# Reading a minibinder interface, mutation by mutation

The surface this binder covers combines a short helix, nonpolar side chains on neighboring strands, and the loop that ends the chain, with charged residues around the rim. It belongs to UDP-N-acetylglucosamine--LPS N-acetylglucosamine transferase from Stenotrophomonas, possibly a single domain of it.

Target sequence: MKRAIATASFGGHWIQLLRLKPLFDKYETTYVSTRAELGEMVQGNTFLVINDSAAESKLKLMITFAKALIIVLRVRPHVVVSTGAAPGFALIFWGRIFGAKTVWVDSIANAEQMSRSGRLARRFSTLWLSQWQDVAEQSGAQHLGRVI

Starting binder, three helices in 63 residues: MTEEEKYIKKTYKFVEELFKEQDSDASKYAILKLVKIFFEEEEFKKLLKELAKNKNIRKYVNQ

The predicted pose of the binder on its target:
Amino acid sequence: MKRAIATASFGGHWIQLLRLKPLFDKYETTYVSTRAELGEMVQGNTFLVINDSAAESKLKLMITFAKALIIVLRVRPHVVVSTGAAPGFALIFWGRIFGAKTVWVDSIANAEQMSRSGRLARRFSTLWLSQWQDVAEQSGAQHLGRVI
Amino acid sequence: MTEEEKYIKKTYKFVEELFKEQDSDASKYAILKLVKIFFEEEEFKKLLKELAKNKNIRKYVNQ
Repeated sequence: MKRAIATASFGGHWIQLLRLKPLFDKYETTYVSTRAELGEMVQGNTFLVINDSAAESKLKLMITFAKALIIVLRVRPHVVVSTGAAPGFALIFWGRIFGAKTVWVDSIANAEQMSRSGRLARRFSTLWLSQWQDVAEQSGAQHLGRVI
Repeated sequence: MTEEEKYIKKTYKFVEELFKEQDSDASKYAILKLVKIFFEEEEFKKLLKELAKNKNIRKYVNQ
């Protein structure tokens, strides 16, 4: 069975990620988020917590990237999907390095330009998407339309 | 029904429902690109044959 990582920070990022859940049905999927209580929304699947990293702390960002590496080496995913933020980018980065197909779906909240994490994810994404047509045209992302 | 057939049927419904929410051709093509990530090549060809039977989707399968 192929393995997947589906990852997002809490809140709107997580809700958008869960709209893609039917695609993961044949995968052994590990869900990764920043809040432990979100595991209740994906019962029956492996759920892992990764620290939330504000861009302001190099130490926290380094810890986030170290935890993401450990998760990728443990899971050995064939596909990594993220709907945001910095922890999602860390998993996309390591997923690409270890040969996974990687999908970035920038949050619907980013209606004027791609998020900072999304811009960083471009070089590591097999498929790099925005949910807004004008943002997609401006940035070179593909326009997915609303997933929510 | 085989596991492959169940997954194709579920994915067909996912595509059909998402297509209804899209206002542009670009977003409909992007849905198919996203779905392709999750499929083996031969499995994806089977999905495309099923999608081509739907008049509202057929345009995007043959392009």

Every structure and outcome here is computed, with nothing measured in an assay. Each mutant is made from the best design so far and compared with it.

## F38H

Problem: Binder Phe38 nestles among target Leu23, Phe24, Tyr27, Val79 and Val81. Where is F38H predicted to land relative to the starting design?

Solution: Far below it. No reliable pose emerges. A smaller, polar ring probably suits this greasy pocket poorly.

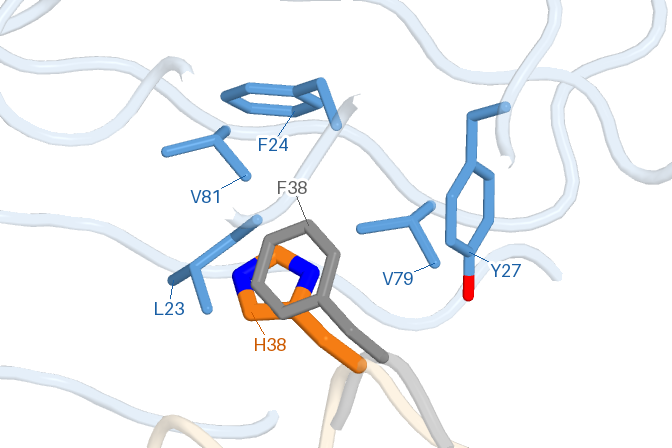
F38H laid onto the earlier pose, with the old side chain gray, the new one orange, and target Leu23, Phe24, Tyr27, Val79 and Val81 blue. Throughout, dashed lines are the polar contacts of just the one model drawn; the text counts only contacts that most of the models share.

## F39Y

Problem: Binder Phe39, in a loop, only grazes target Tyr27. Can F39Y out-bind the starting design in the prediction?

Solution: Yes, it can, and it is carried forward. Tyr39 rests against target Lys26, which gains a hydrogen bond to the binder's backbone at Phe38. Tyrosine's polar tip may suit this charged rim.

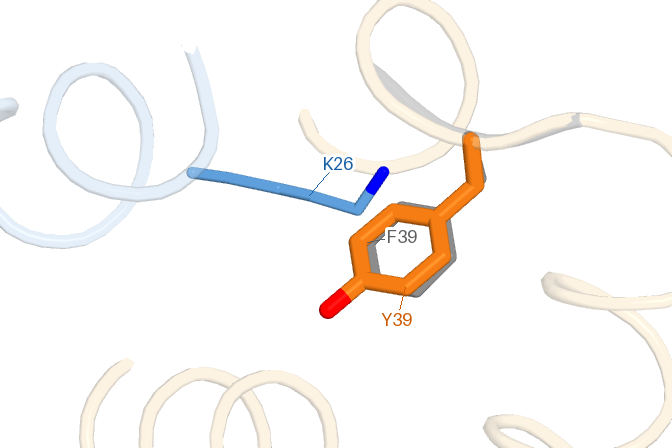
F39Y beside target Lys26.

## F14Y, E21R and Y39L

Problem: Binder Phe14 lies on target Leu20, Pro22 and Leu23, Glu21 brushes target Arg146 and Val147, and Tyr39 meets target Lys26. Is predicted binding lost with F14Y, E21R and Y39L?

Solution: Yes, it declines sharply. Tyr14 and Arg21 find backbone hydrogen bonds, but Arg21 brings positive charge near target Arg19, and Leu39 has no lasting contact. Either drawback could contribute.

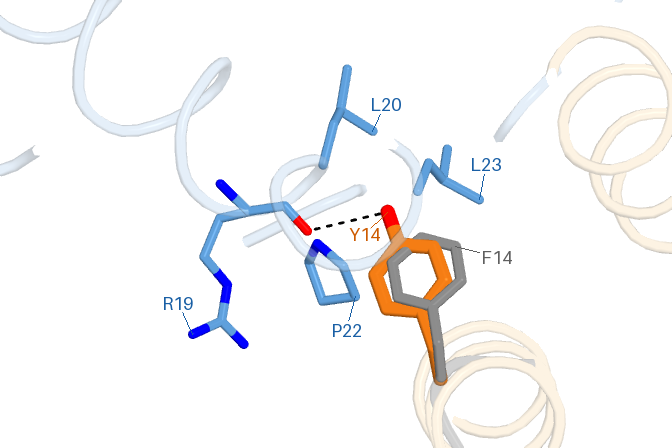
F14Y among target Arg19, Leu20, Pro22 and Leu23.

## Y7F, Q22N and A26S

Problem: Binder Tyr7 leans on target Asp25 and Lys26, Gln22 skims target Leu144 to Arg146, and Ala26 hardly reaches target His143. Where does the prediction place Y7F, Q22N and A26S?

Solution: Above the best design so far, so all three stay. Phe7 keeps the same neighbors. Asn22 hydrogen-bonds to the backbone of target Arg146, Ser26 bonds to target His143, and binder Ser27 pairs backbones with that histidine. Together these may fasten the target's terminal loop.

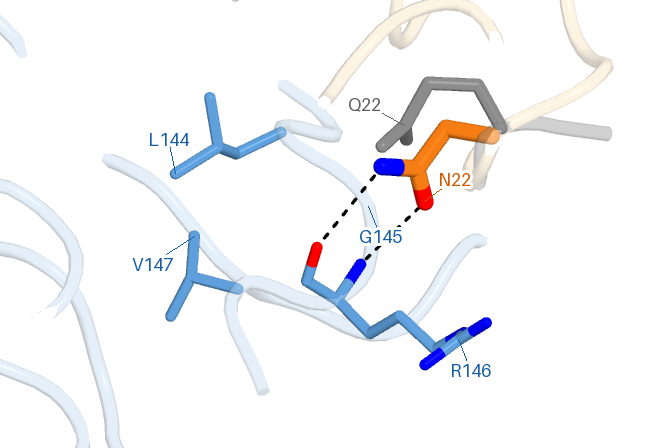
Q22N along target Leu144, Gly145, Arg146 and Val147.

## F14I, E17R and I37L

Problem: Binder Phe14 covers target Leu20, Pro22 and Leu23, Glu17 grazes target Arg19, and Ile37 sits on target Val79, Lys101 and Val103. Can F14I, E17R and I37L improve predicted binding?

Solution: No, the mutant falls far short. Ile14 retains its partners, Arg17 crowds the like-charged target Arg19 despite bonding to its backbone, and Leu37 leaves the valines for target Leu127. Repulsion and altered packing are both plausible causes.

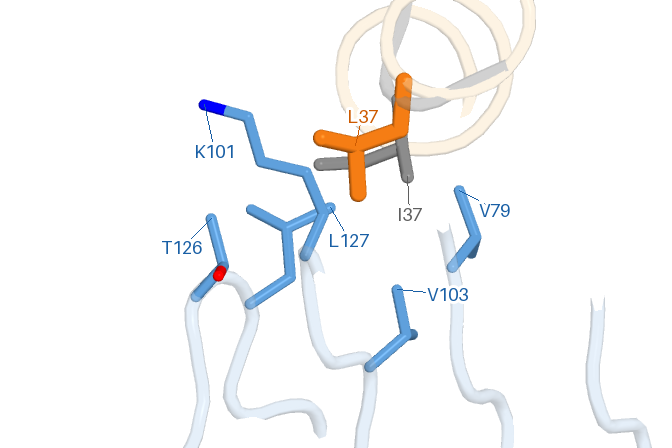
I37L near target Val79, Lys101, Val103 and Leu127.

## K10M

Problem: Binder Lys10 forms a salt bridge with target Asp25. Is modelled binding lost with K10M?

Solution: Yes, it declines. Met10 touches target Pro22 and Asp25, but neutral packing apparently cannot replace the charge pair.

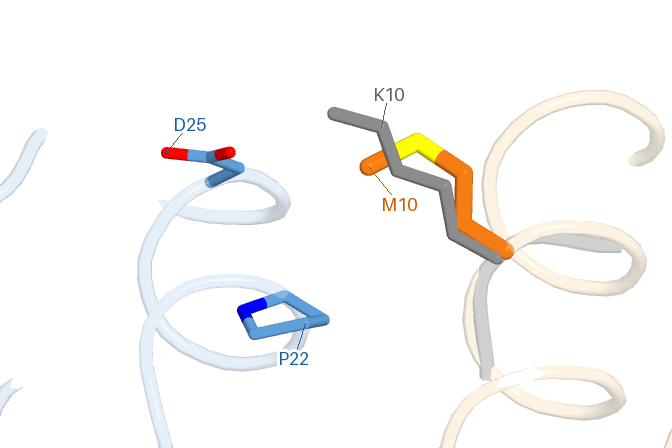
K10M beside target Pro22 and Asp25.

## F14W, S27T and A30I

Problem: Binder Phe14 rests on the target's short helix, Ser27 pairs backbones with target His143, and Ala30 touches target Leu144. Where should we expect F14W, S27T and A30I to land?

Solution: Far below the best design so far. The larger residues all make contacts, but binder Ser26 and Lys33 lose their hydrogen bonds to target His143 and Gln142. Added bulk may disturb a close fit.

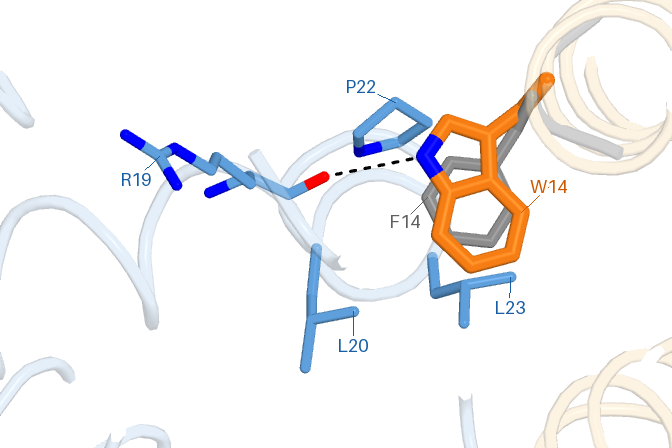
F14W against target Arg19, Leu20, Pro22 and Leu23.

## I37L, F38Y and E43K

Problem: Binder Ile37 and Phe38 cover the target's nonpolar patch around Val79, while Glu43 pairs with target Lys26. Can the mutant with I37L, F38Y and E43K out-bind the best design so far, as computed?

Solution: No, it falls far short, with no trustworthy pose. A hydroxyl in the pocket and a reversed charge are both suspects, though their effects cannot be separated from I37L.

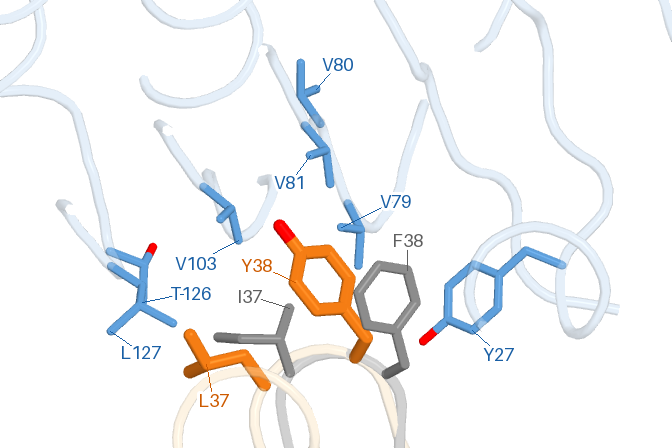
F38Y and I37L laid onto the earlier pose near target Tyr27, Val79, Val81 and Val103.

## N22W, K33T and E43Y

Problem: Binder Asn22 hydrogen-bonds to the backbone of target Arg146, Lys33 bonds to target Gln142, and Glu43 pairs with target Lys26. Is predicted binding lost with N22W, K33T and E43Y?

Solution: Yes, heavily, and the binder's placement becomes uncertain. Replacing polar anchors at separate sites may be too much at once.

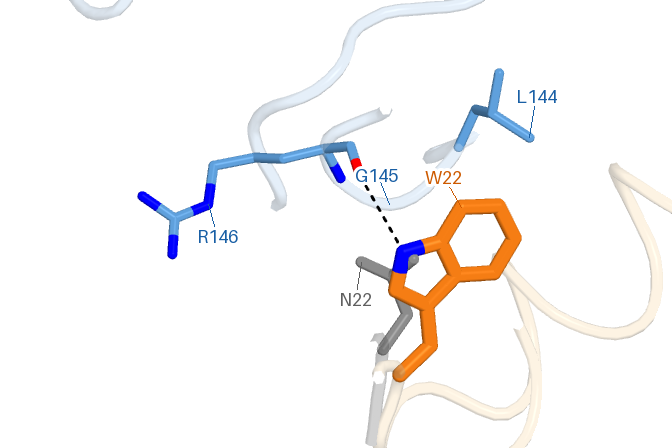
N22W beside target Leu144, Gly145 and Arg146.

## S26G

Problem: Binder Ser26 hydrogen-bonds to target His143. Where does S26G land in the prediction?

Solution: Below the best design so far. Gly26 scarcely reaches the histidine, and binder Ser27 loses its backbone bond too. The hydroxyl likely steadies this junction, and glycine may also loosen the helix.

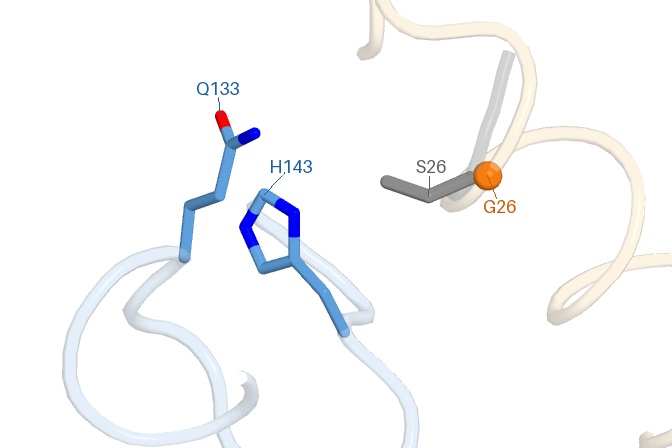
S26G near target Gln133 and His143.

## F7Y, S26A and Y39F

Problem: Binder Phe7 lies on target Asp25 and Lys26, Ser26 bonds to target His143, and Tyr39 meets target Lys26. Can F7Y, S26A and Y39F raise predicted affinity?

Solution: No, the mutant falls short. Tyr7 bonds to the backbone of target Asp25 and Phe39 still packs, but Ala26 cannot hydrogen-bond to the histidine through its side chain. That loss echoes S26G, although it is not isolated here.

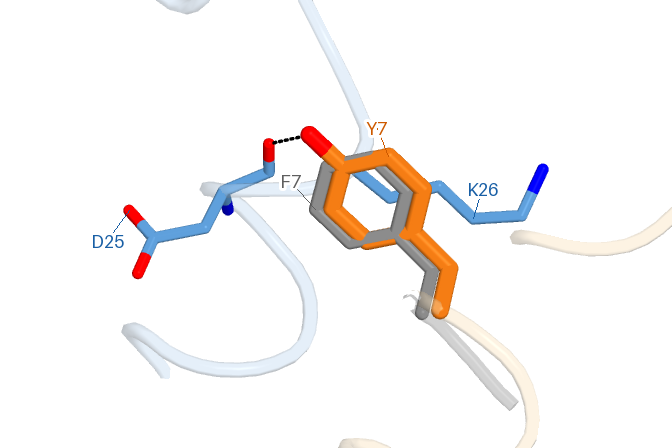
F7Y against target Asp25 and Lys26.

## L18M, S27E and L34S

Problem: Binder Leu18 skims target Arg19 and Arg146, Ser27 pairs with target His143, and Leu34 sits among target Leu23, Val103, Leu127 and Leu144. Is computed binding lost with L18M, S27E and L34S?

Solution: Yes, it drops steeply. The binder moves elsewhere, with Glu27 pairing with target Arg74 and Ser34 meeting target Ala66. Losing the central leucine plausibly helps dislodge it.

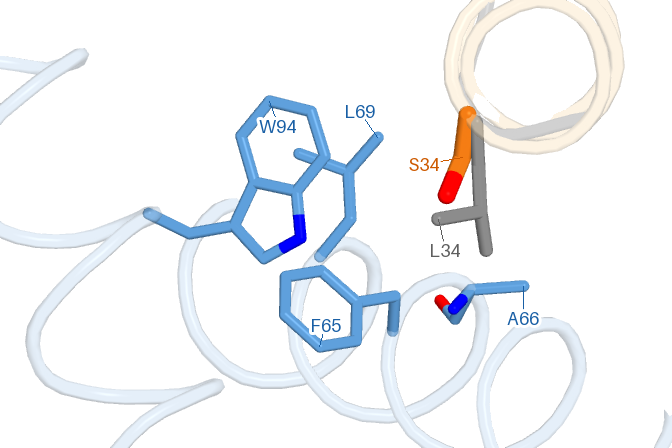
L34S, with the old binder laid onto the new pose, near target Phe65, Ala66, Leu69 and Trp94.

## L18Y, N22Q and I37V

Problem: Binder Leu18 makes little contact, Asn22 holds the backbone of target Arg146, and Ile37 covers target Val79, Lys101 and Val103. Where are L18Y, N22Q and I37V predicted to land?

Solution: Below the best design so far. Gln22 and Val37 keep the same partners, and Tyr18 adds a hydrogen bond to the backbone of target Leu144. These contacts do not explain the decline.

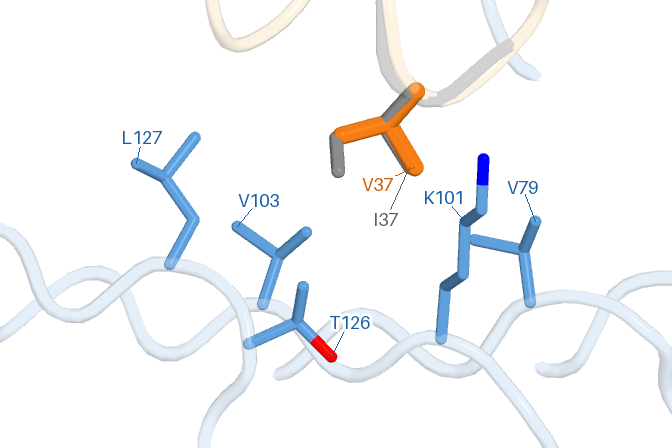
I37V over target Val79, Lys101 and Val103.

## E40Q

Problem: Binder Glu40 makes a salt bridge with target Lys2. Can E40Q out-bind the best design so far in the model?

Solution: No, it falls short. Gln40 still touches the lysine, and binder Ser27 loses its backbone bond to target His143. Since glutamine has nearly the same shape, the missing charge is the likely cause.

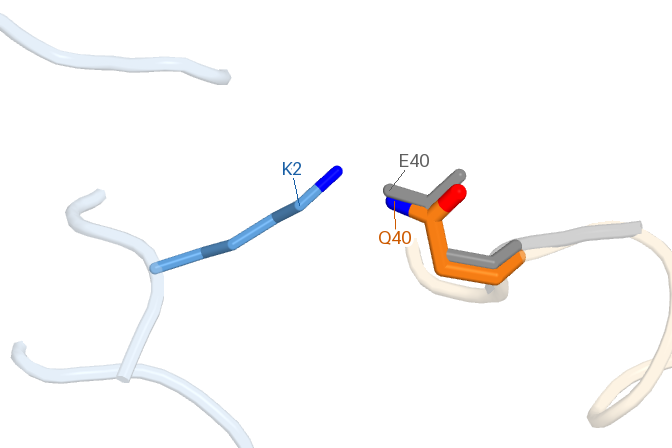
E40Q beside target Lys2.

## K13D, L18R and D23E

Problem: Binder Lys13 and Asp23 have no persistent target contact, and Leu18 only brushes target Arg19 and Arg146. Is predicted binding lost with K13D, L18R and D23E?

Solution: No, it is gained, and all three carry forward. Asp13 and Glu23 stay clear of the target. Arg18 packs against target Val147 and hydrogen-bonds to the backbone of Arg146 and Val147, which may outweigh its closeness to the positive target Arg19.

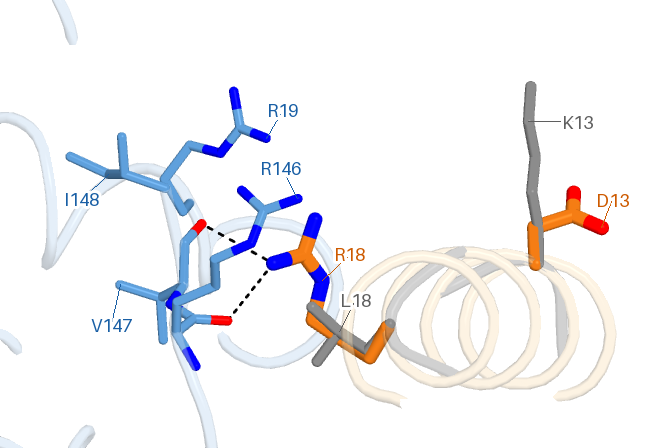
L18R and K13D, with target Arg19, Arg146, Val147 and Ile148.

## R18V

Problem: Binder Arg18 grips the backbone of target Arg146 and Val147, close to target Arg19. Where does the prediction put R18V?

Solution: Below the best design so far. Val18 makes no lasting contact, and binder Ser27 loses its backbone bond to target His143. Arginine's reach and hydrogen bonds therefore seem worth the nearby like charge.

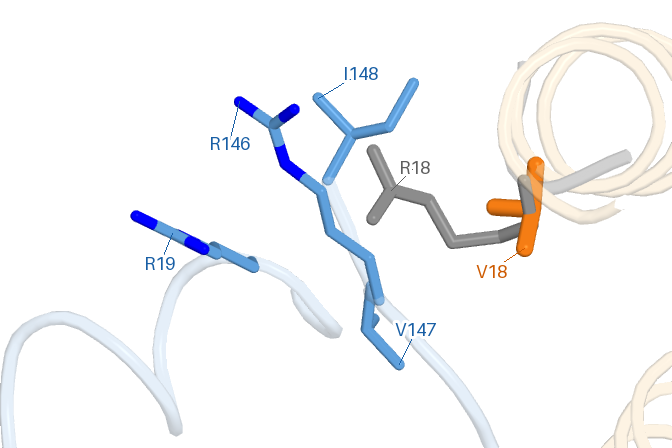
R18V near target Arg19, Arg146, Val147 and Ile148.

## E21D, S27P and F38M

Problem: Binder Glu21 now pairs with target Arg19, Ser27 bonds to the backbone of target His143, and Phe38 fills the pocket beside target Phe24. Can E21D, S27P and F38M strengthen predicted binding?

Solution: No, the mutant falls far short and lacks a dependable pose. Aspartate shortens the reach, proline has no backbone NH to donate, and methionine removes the ring. Any of these could matter.

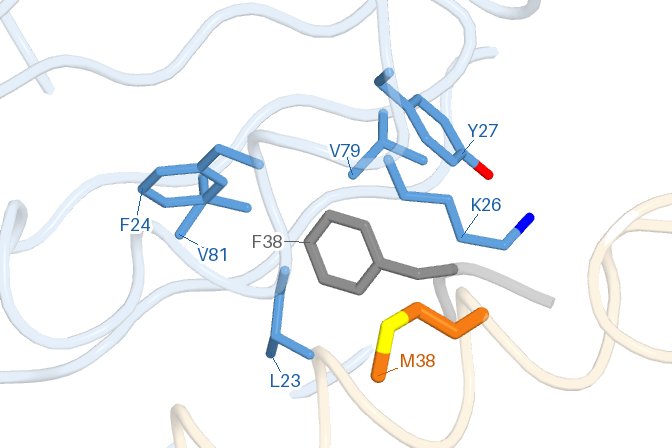
F38M laid onto the earlier pose among target Leu23, Phe24, Tyr27 and Val79.

## What this target wants

The best design overall carries Y7F, K13D, L18R, Q22N, D23E, A26S and F39Y. It is predicted to bind far better than the start, with a confidently modelled interface.

Final sequence: MTEEEKFIKKTYDFVEERFKENESDSSKYAILKLVKIFYEEEEFKKLLKELAKNKNIRKYVNQ

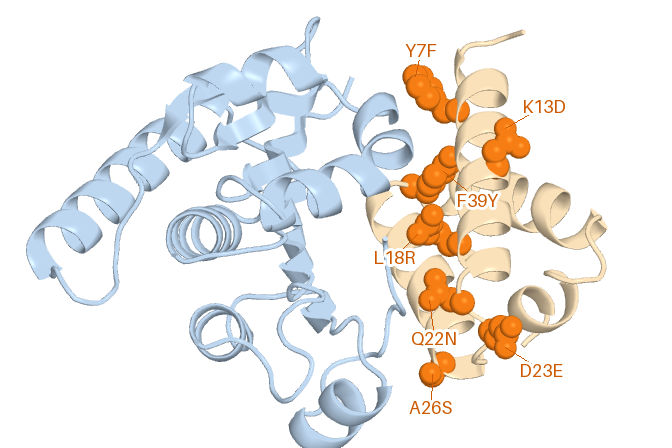
The final complex, target pale blue and binder pale orange, with side chains that differ from the start as orange spheres.

The predictions favor a nonpolar center of binder Phe14, Leu34, Ile37 and Phe38, covering the target's short helix and strands. Only Phe38 was changed alone, so the evidence for the others is less direct.

Along the target's terminal loop, they favor hydrogen-bonding side chains: a long arginine at binder position 18, a small serine at 26 and, less certainly, Asn22, Ser27 and Lys33. At the rim, they favor binder Tyr39 against target Lys26, and opposite charges: binder Lys10 with target Asp25, and binder Glu40 with target Lys2. Binder Glu21 and Glu43 make similar pairs with target Arg19 and Lys26, though neither was tested alone.

The predictions argue against polar residues in the center, neutralized salt bridges and, more tentatively, extra bulk at binder positions 27 and 30. Positive charge near target Arg19 also calls for caution, as it appears in an improved mutant only at binder position 18, where the side chain reaches the terminal loop.